# Designing a nanobody against a NinX family phage protein

A surface that mixes exposed hydrophobic side chains with acidic groups and open backbone poses a chemical problem: a binder has to cover the greasy parts without burying polar atoms that have no partner. The site considered here, on a NinX family phage protein from Paraburkholderia, was such a surface.

Target sequence, possibly one domain of the protein: MYVDELKGAWLDYWVGRAEGDSNLKMPLESAPDRKYSSDAALAKPIIDRQRIYIGSICDAELGNQSIACIGETDGRHLPLSADCFCLGDTDLEAAMRCYVYRTYGPDVA

Starting nanobody (VHH): QVQLVESGGGLVQAGGSLRLSCTASGRTDDISNVAWFRQAPGKEREFLATVLLRINLTYYMDSVKGRFTISRDKGKNTVYLQMDSLKPEDTAVYYCTAYEAFRKGGYYWGQGTQVTVSS

The two are predicted to dock like this:
Amino acid sequence: MYVDELKGAWLDYWVGRAEGDSNLKMPLESAPDRKYSSDAALAKPIIDRQRIYIGSICDAELGNQSIACIGETDGRHLPLSADCFCLGDTDLEAAMRCYVYRTYGPDVA
Amino acid sequence: QVQLVESGGGLVQAGGSLRLSCTASGRTDDISNVAWFRQAPGKEREFLATVLLRINLTYYMDSVKGRFTISRDKGKNTVYLQMDSLKPEDTAVYYCTAYEAFRKGGYYWGQGTQVTVSS
Repeated sequence: MYVDELKGAWLDYWVGRAEGDSNLKMPLESAPDRKYSSDAALAKPIIDRQRIYIGSICDAELGNQSIACIGETDGRHLPLSADCFCLGDTDLEAAMRCYVYRTYGPDVA
Repeated sequence: QVQLVESGGGLVQAGGSLRLSCTASGRTDDISNVAWFRQAPGKEREFLATVLLRINLTYYMDSVKGRFTISRDKGKNTVYLQMDSLKPEDTAVYYCTAYEAFRKGGYYWGQGTQVTVSS
């Protein structure tokens, strides 16, 4: 699965795996308990710990989307260099994709 | 290891144009972005622009927005900086850089290419 395409339960699963959550099961039959990609209270500690920058883009071809990056930043702009970056329909989706990307790379089993 | 080679610098009159090239070789699959910096004599390095390679998204500092354009040739592992409406204050050594995203990536710099804009 490409990380750029993860959403919903699968994204929450891989974030939970990166966090070391116990009793985590693949979301073939049931969603994970922790919905990292839609619950800000769960996502914020990760965002703060990983220093994930979140912004928005408006691009003629890509449209309006959230962008998340990890890298050097002055805290006000997109990073001058990014360790990784991901897009998402929401800030949390982009940020959690970025965390999974940094942890496992662009492709997860 | 990634090696970067800049080319295309030279002498140009004010109002003119140049296109710089940054060609990457080695283990380039993990490069997440390529950026352009410049350094004028007696000044600190200045970030100019970057392209995020996976999504082909460009970002420019205000000092060059509208005059400089990044493009790329994916097949040649080459990123270009098209510089238009050049001014004497654009005189500098221009560097490309690459950041290796996935795990312990290095920050790689080219050797630089001189751009001189005469009045």

Nothing was measured in a laboratory; every structure and every effect was a computed prediction. Residues were numbered sequentially along each chain, without an antibody scheme. Each round made substitutions in the binder and compared the result with the parent sequence, the best design up to that point. The starting nanobody had no reliably predicted position on the target.

## The CDR loops and the strand around target F85

Round 1 changed I to Y at position 55, in CDR2, and Y to E at position 107, in CDR3, and the pair was predicted to strengthen binding. A defined complex emerged, in which binder Y55 lay against target D4, F85, C86 and L87 and hydrogen bonded to D4 and the backbone of L87. Tyrosine can serve a mixed patch because it offers both a ring and a hydroxyl. Binder E107 made no lasting contact, but neither substitution was tested alone, so the credit could not be divided. Both entered the parent sequence.

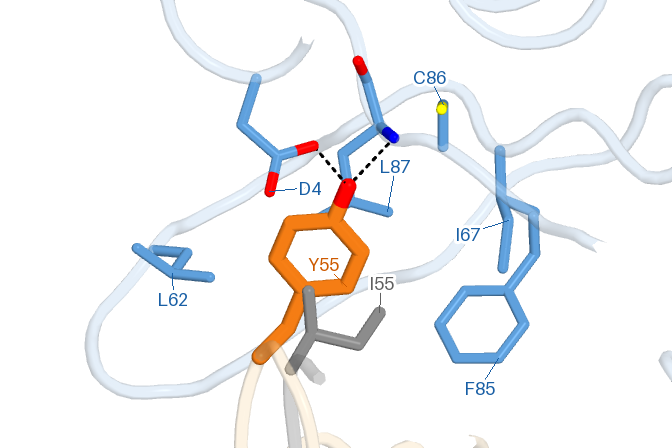
I to Y at position 55 near target D4, F85, C86 and L87, with the old side chain gray, the new one orange and target residues blue. Throughout, dashed lines are the polar contacts of just the one model drawn; the description keeps to bonds found in a majority of the models.

Round 2 combined S to A at position 32, in CDR1, with Y to S at position 99, in CDR3, and left predicted affinity about the same. Binder residue 32 touched target F85 as either serine or alanine. Binder Y99 had rested on target L80 and S81 and hydrogen bonded to the L80 backbone, whereas S99 made a hydrogen bond to S81. The new bond may have offset what went with the ring. Neither substitution was kept.

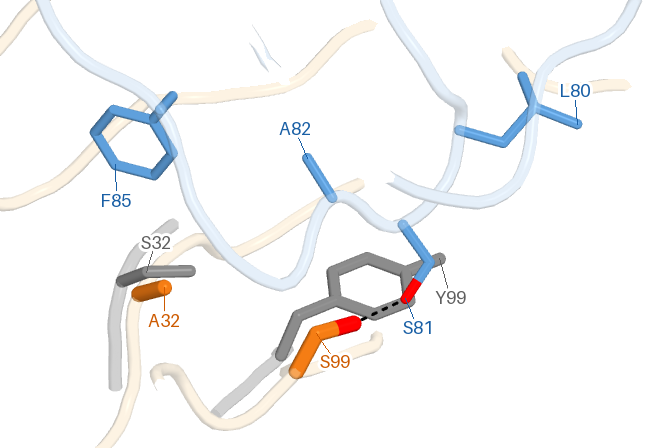
S to A at position 32 and Y to S at position 99, with target L80, S81, A82 and F85.

In round 3, L to I at position 52, in CDR2, was expected to enhance affinity. Both isomers sat against target F85, so the contacts alone did not explain the gain. Isoleucine branches closer to the backbone and may have fitted the aromatic ring more snugly while staying just as hydrophobic. It was carried forward.

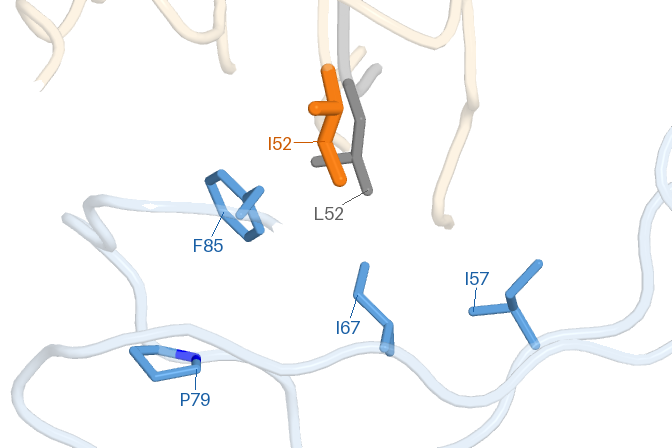
L to I at position 52, among target I57, I67, P79 and F85.

Round 4 paired N to F at position 33, in CDR1, with R to I at position 54, in CDR2, and the variant ranked far lower. In the parent sequence, N33 touched target F85, while R54 formed a salt bridge with target D4, hydrogen bonded to the F85 backbone and leaned on target Y101. The variant could not be placed reliably. Isoleucine can supply neither of arginine's polar interactions, a likely cause, although the added bulk at 33 may also have mattered. Both were discarded.

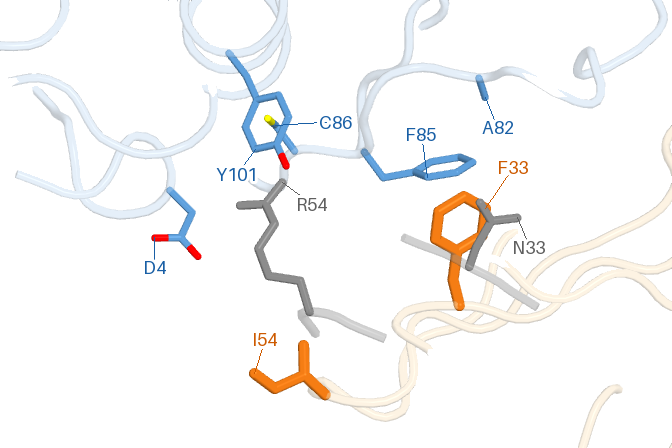
N to F at position 33 and R to I at position 54, with target D4, A82, F85 and Y101.

Round 5 tried Y to W at position 55 and L to E at position 57, both in CDR2, and was predicted to weaken binding greatly. No dependable complex remained. Tryptophan lacked the hydroxyl that binder Y55 offered near target D4 and L87. Binder L57 had lain against target I57 and D59, so glutamate there would plausibly have traded hydrophobic contact for repulsion between two acids. The parent sequence stood.

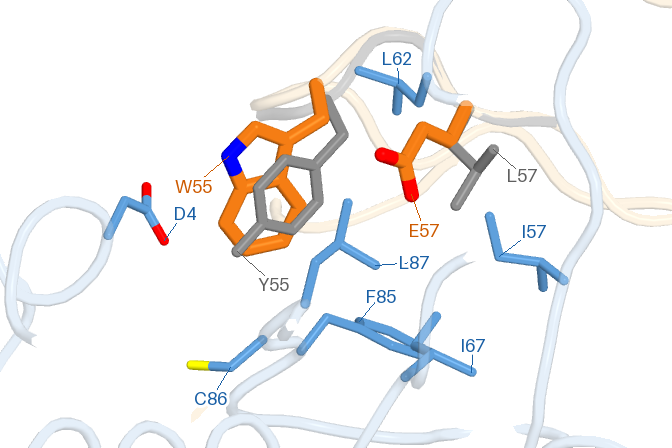
Y to W at position 55 and L to E at position 57, overlaid on the parent's pose beside target D4, I57, F85 and L87.

## CDR3, its neighbouring loops and the surface around target D83

In round 6, F to W at position 102, in CDR3, ranked about level with the parent sequence. Either residue hydrogen bonded through its backbone to target D83 and contacted target Y101, R102, Y104 and G105. Tryptophan added hydrogen bonds to the backbone of target Y101 and R102. These brought no evident benefit, perhaps because they merely replaced bonds to water, and phenylalanine stayed.

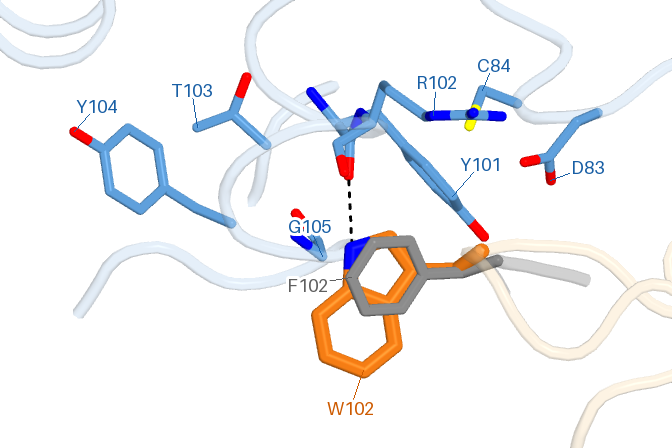
F to W at position 102, with target D83, Y101, R102, Y104 and G105.

Round 7 introduced N to Y at position 33 and A to I at position 101, in CDR3, which together were expected to reduce affinity sharply. Binder N33 had been in contact with target F85, and binder A101 had only grazed target D83 and Y101. With both enlarged, the prediction no longer settled on a binding mode. Crowding was a reasonable inference, though it could not be assigned to either position, and the pair was dropped.

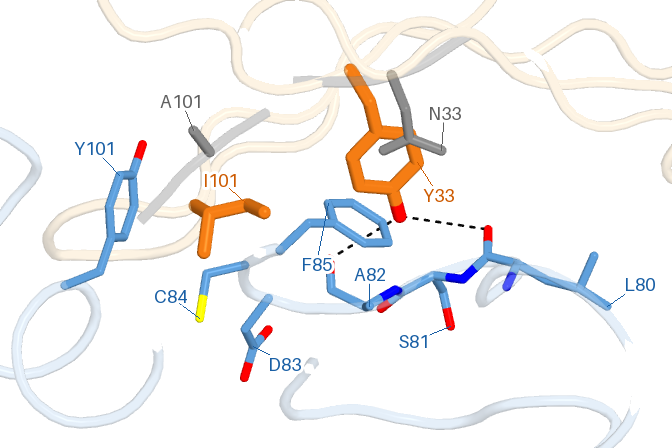
N to Y at position 33 and A to I at position 101, near target L80, D83, F85 and Y101.

With Y to N at position 55 and R to Y at position 103, in CDR3, round 8 ranked far lower. Binder R103 had sat close to target R102, so removing its charge might have eased a repulsion, yet the variant had no trustworthy placement. Asparagine was probably too short and polar to reproduce the packing of binder Y55 on target D4, C86 and L87, although a cost from the new tyrosine could not be excluded. Neither was retained.

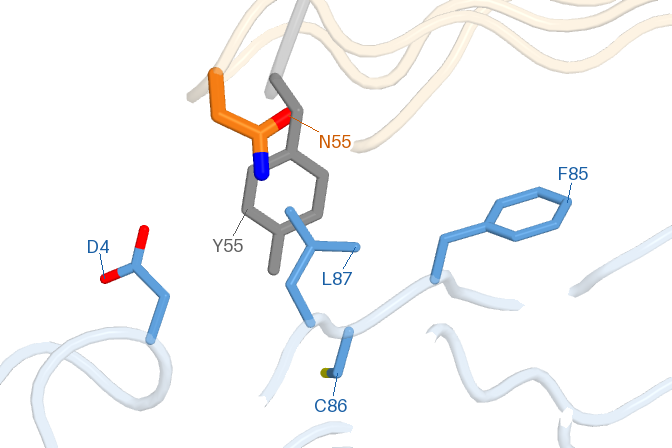
Y to N at position 55, beside target D4, F85, C86 and L87.

Round 9 changed L to R at position 57 and F to K at position 102, and binding was predicted to weaken severely. The binder's leucine had covered target I57 and D59, and its phenylalanine had rested on target Y101, R102, Y104 and G105. Flexible cations may have replaced that packing poorly, with lysine also facing the positive target R102. The complex became uncertain, and the parent sequence was unchanged.

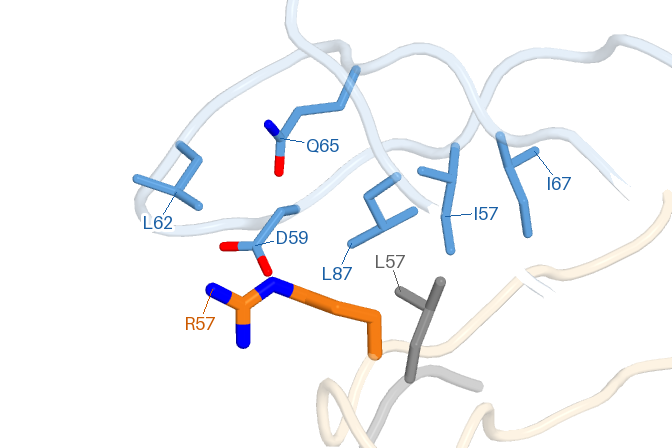
L to R at position 57, with target I57, D59, L62 and L87.

Round 10 made Y to I at position 55, restoring the starting residue, together with F to Y at position 102, and ranked far higher. Binder I55 kept contact with target L87 but gave up tyrosine's hydrogen bonds. Binder Y102 left the patch around target Y101 and only brushed D83. These local losses did not explain the result, but contacts changed elsewhere: binder S32 gained a hydrogen bond to the backbone of target A82, binder N33 left target F85 and bonded to the L80 backbone, and binder Y59 met target I57. The pair seemed to let the nanobody sit better against the target loop holding L80 and A82. Both were adopted.

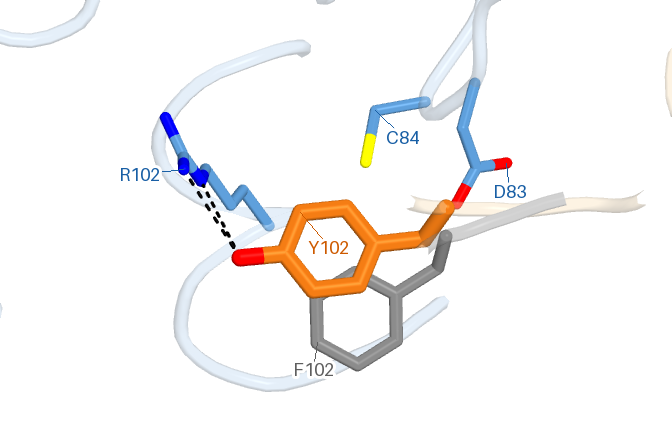
F to Y at position 102, with the parent overlaid on the variant's pose near target D83, C84 and R102.

In round 11, I to Y at position 55 with A to G at position 101 was expected to reduce affinity. Binder Y55 recovered its hydrogen bonds to target D4 and L87, while G101 scarcely reached target D83, on which alanine had rested. The nanobody shifted, bringing its N33 back to target F85 and its Y102 onto target Y101 and G105. Binder S32 and N33 lost their bonds to the target loop's backbone, and binder T50 lost target L80. Attractive local bonds had apparently come at the expense of the overall fit, though glycine could have contributed. The variant was set aside.

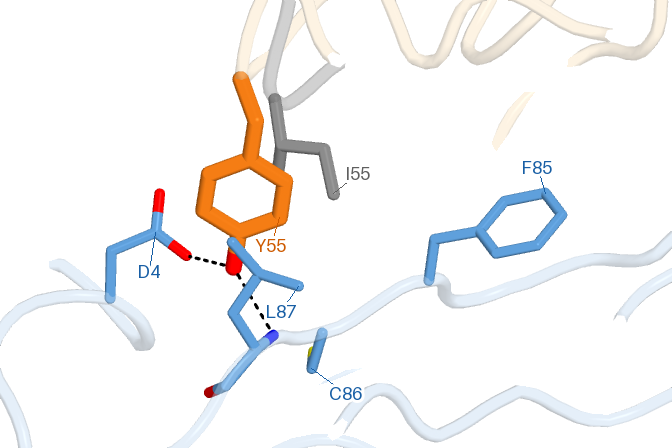
I to Y at position 55, shown with target D4, F85, C86 and L87.

Round 12 tested A to K at position 101 alone, and it was predicted to strengthen binding. Like alanine, lysine lay against target D83. Its longer chain and positive charge plausibly suited that acidic neighbour, although no salt bridge was seen. K101 joined the parent sequence.

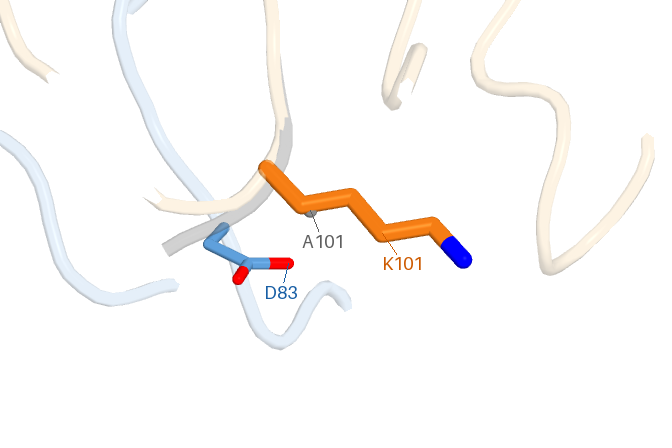
A to K at position 101, next to target D83.

## CDR2 and the patch formed by target D4, F85 and L87

Round 13 brought L to I at position 57 and R to G at position 103, and the design ranked higher. Binder L57 had touched target I57, D59 and L87, whereas the isoleucine touched only L87. Binder residue 103 had no stable contact before or after, and binder N33 lost its hydrogen bond to the target L80 backbone. The contacts therefore did not account for the improvement. Both substitutions were carried forward.

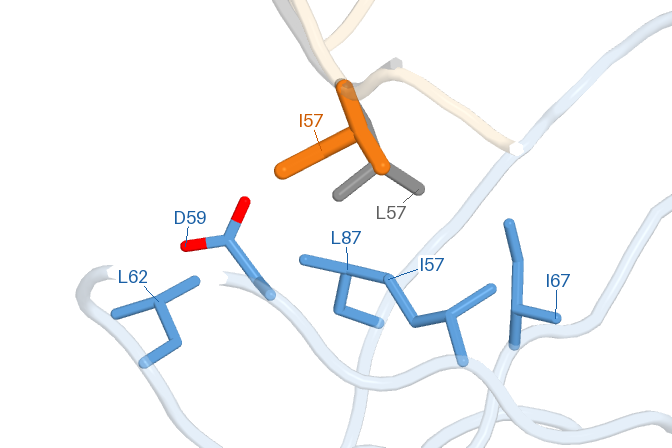
L to I at position 57, among target I57, D59, I67 and L87.

Round 14 coupled N to M at position 33 with R to F at position 54 and was expected to reduce affinity greatly. Binder N33 had been touching target L80, and binder R54 still held target D4, the F85 backbone and Y101. As in round 4, replacing both left no credible arrangement of the two proteins, without showing which loss mattered. The parent sequence was kept.

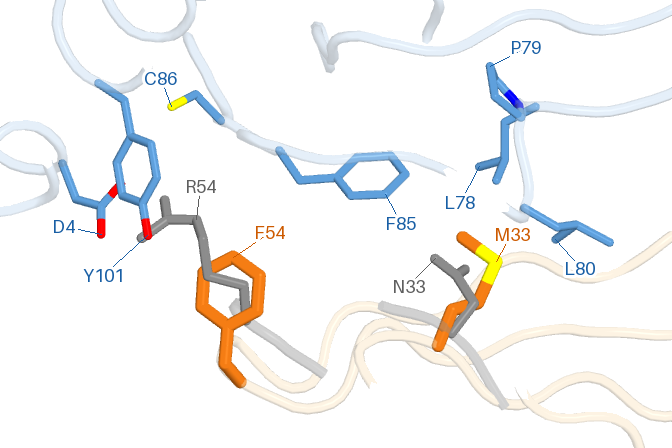
N to M at position 33 and R to F at position 54, overlaid on the parent's pose with target D4, L80, F85 and Y101.

In round 15, R to F at position 54 by itself ranked far lower. This single substitution was enough to lose the defined complex. A phenyl ring could in principle have packed against target Y101, but it could neither pair with target D4 nor donate a hydrogen bond to the F85 backbone. Those polar interactions thus appeared to anchor the binder, and R54 stayed.

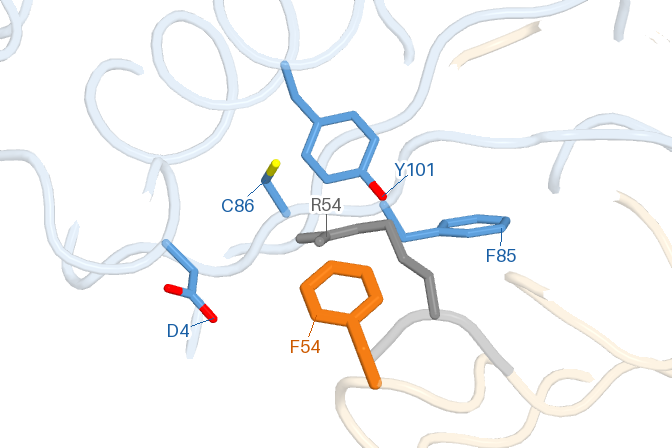
R to F at position 54, near target D4, F85, C86 and Y101.

Round 16, I to H at position 52, was predicted to weaken binding by a large margin. Binder I52 had sat on target F85, and with histidine the nanobody could not be positioned with confidence. Since leucine and isoleucine had both supported a complex, a flat, polar ring probably fitted this hydrophobic spot poorly. Isoleucine remained.

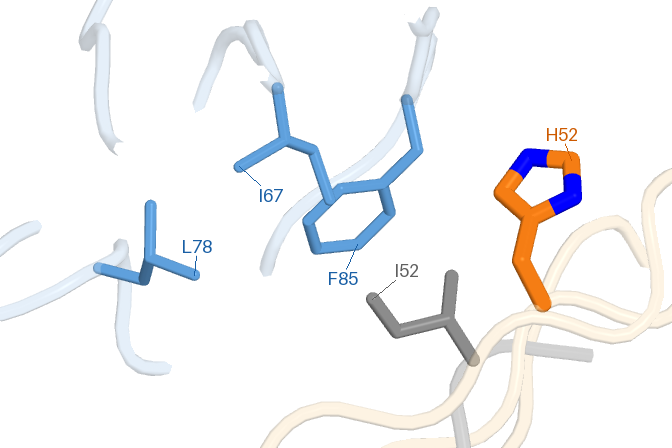
I to H at position 52, with target I67, L78 and F85.

## CDR3 against target A82 and D83

In round 17, K to Y at position 101 ranked lower. The binder's new tyrosine still contacted target D83, but without a complementary charge. Binder N33 regained its hydrogen bond to the target L80 backbone, while binder S32 lost its own. The backbone of binder E100 also lost a bond to target S81, and binder Y102 came away from target E72. The missing charge, or a loop displaced by the ring, may have been responsible. Lysine was retained.

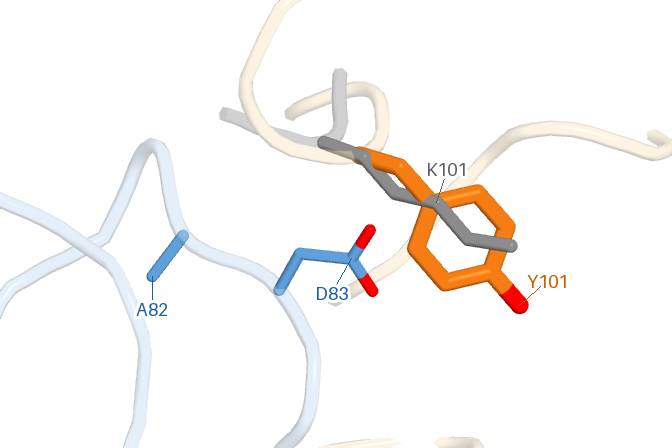
K to Y at position 101, beside target A82 and D83.

## The whole interface

The best design came from round 13 and ranked far higher than the start, with a confidently predicted interface. It carried L to I at positions 52 and 57, A to K at position 101, F to Y at position 102, R to G at position 103 and Y to E at position 107.

Final sequence: QVQLVESGGGLVQAGGSLRLSCTASGRTDDISNVAWFRQAPGKEREFLATVILRINITYYMDSVKGRFTISRDKGKNTVYLQMDSLKPEDTAVYYCTAYEKYGKGGEYWGQGTQVTVSS

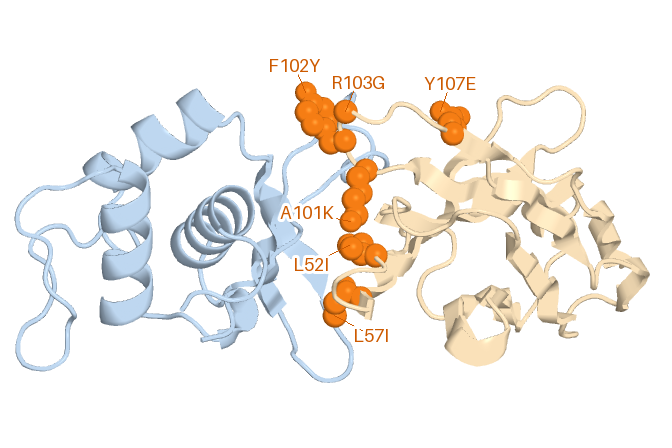
The final complex, with the target pale blue, the binder pale orange and side chains that differ from the start as orange spheres.

The predictions favored a charged anchor flanked by aliphatic side chains in CDR2. Binder R54 paired with target D4 and bonded to the F85 backbone, while the binder's isoleucines at 52, 55 and 57 together covered target F85 and L87. Single substitutions supported R54 and I52, whereas the choices at 55 and 57 rested on paired changes.

They also favored close cover of the target loop around L80. Binder N33, T50 and Y99 and framework F37 and F47 surrounded that leucine, and the small, polar binder S32 bonded to the backbone of target L80 and A82. In CDR3, lysine was the preferred residue at 101, beside target D83. Binder Y102 lay on target I70, G71, E72 and A82, with hydrogen bonds to E72 and, backbone to backbone, to A82.

The predictions argued most clearly against a hydrophobic replacement for binder R54 and against histidine at 52, and less strongly against tyrosine in place of K101. Larger residues at 33 and charged residues at 57 also looked best avoided, though they were tried only alongside other substitutions. Overall, higher predicted affinity went with a binder that held the target's F85 strand and L80 loop together, even at the cost of a local hydrogen bond.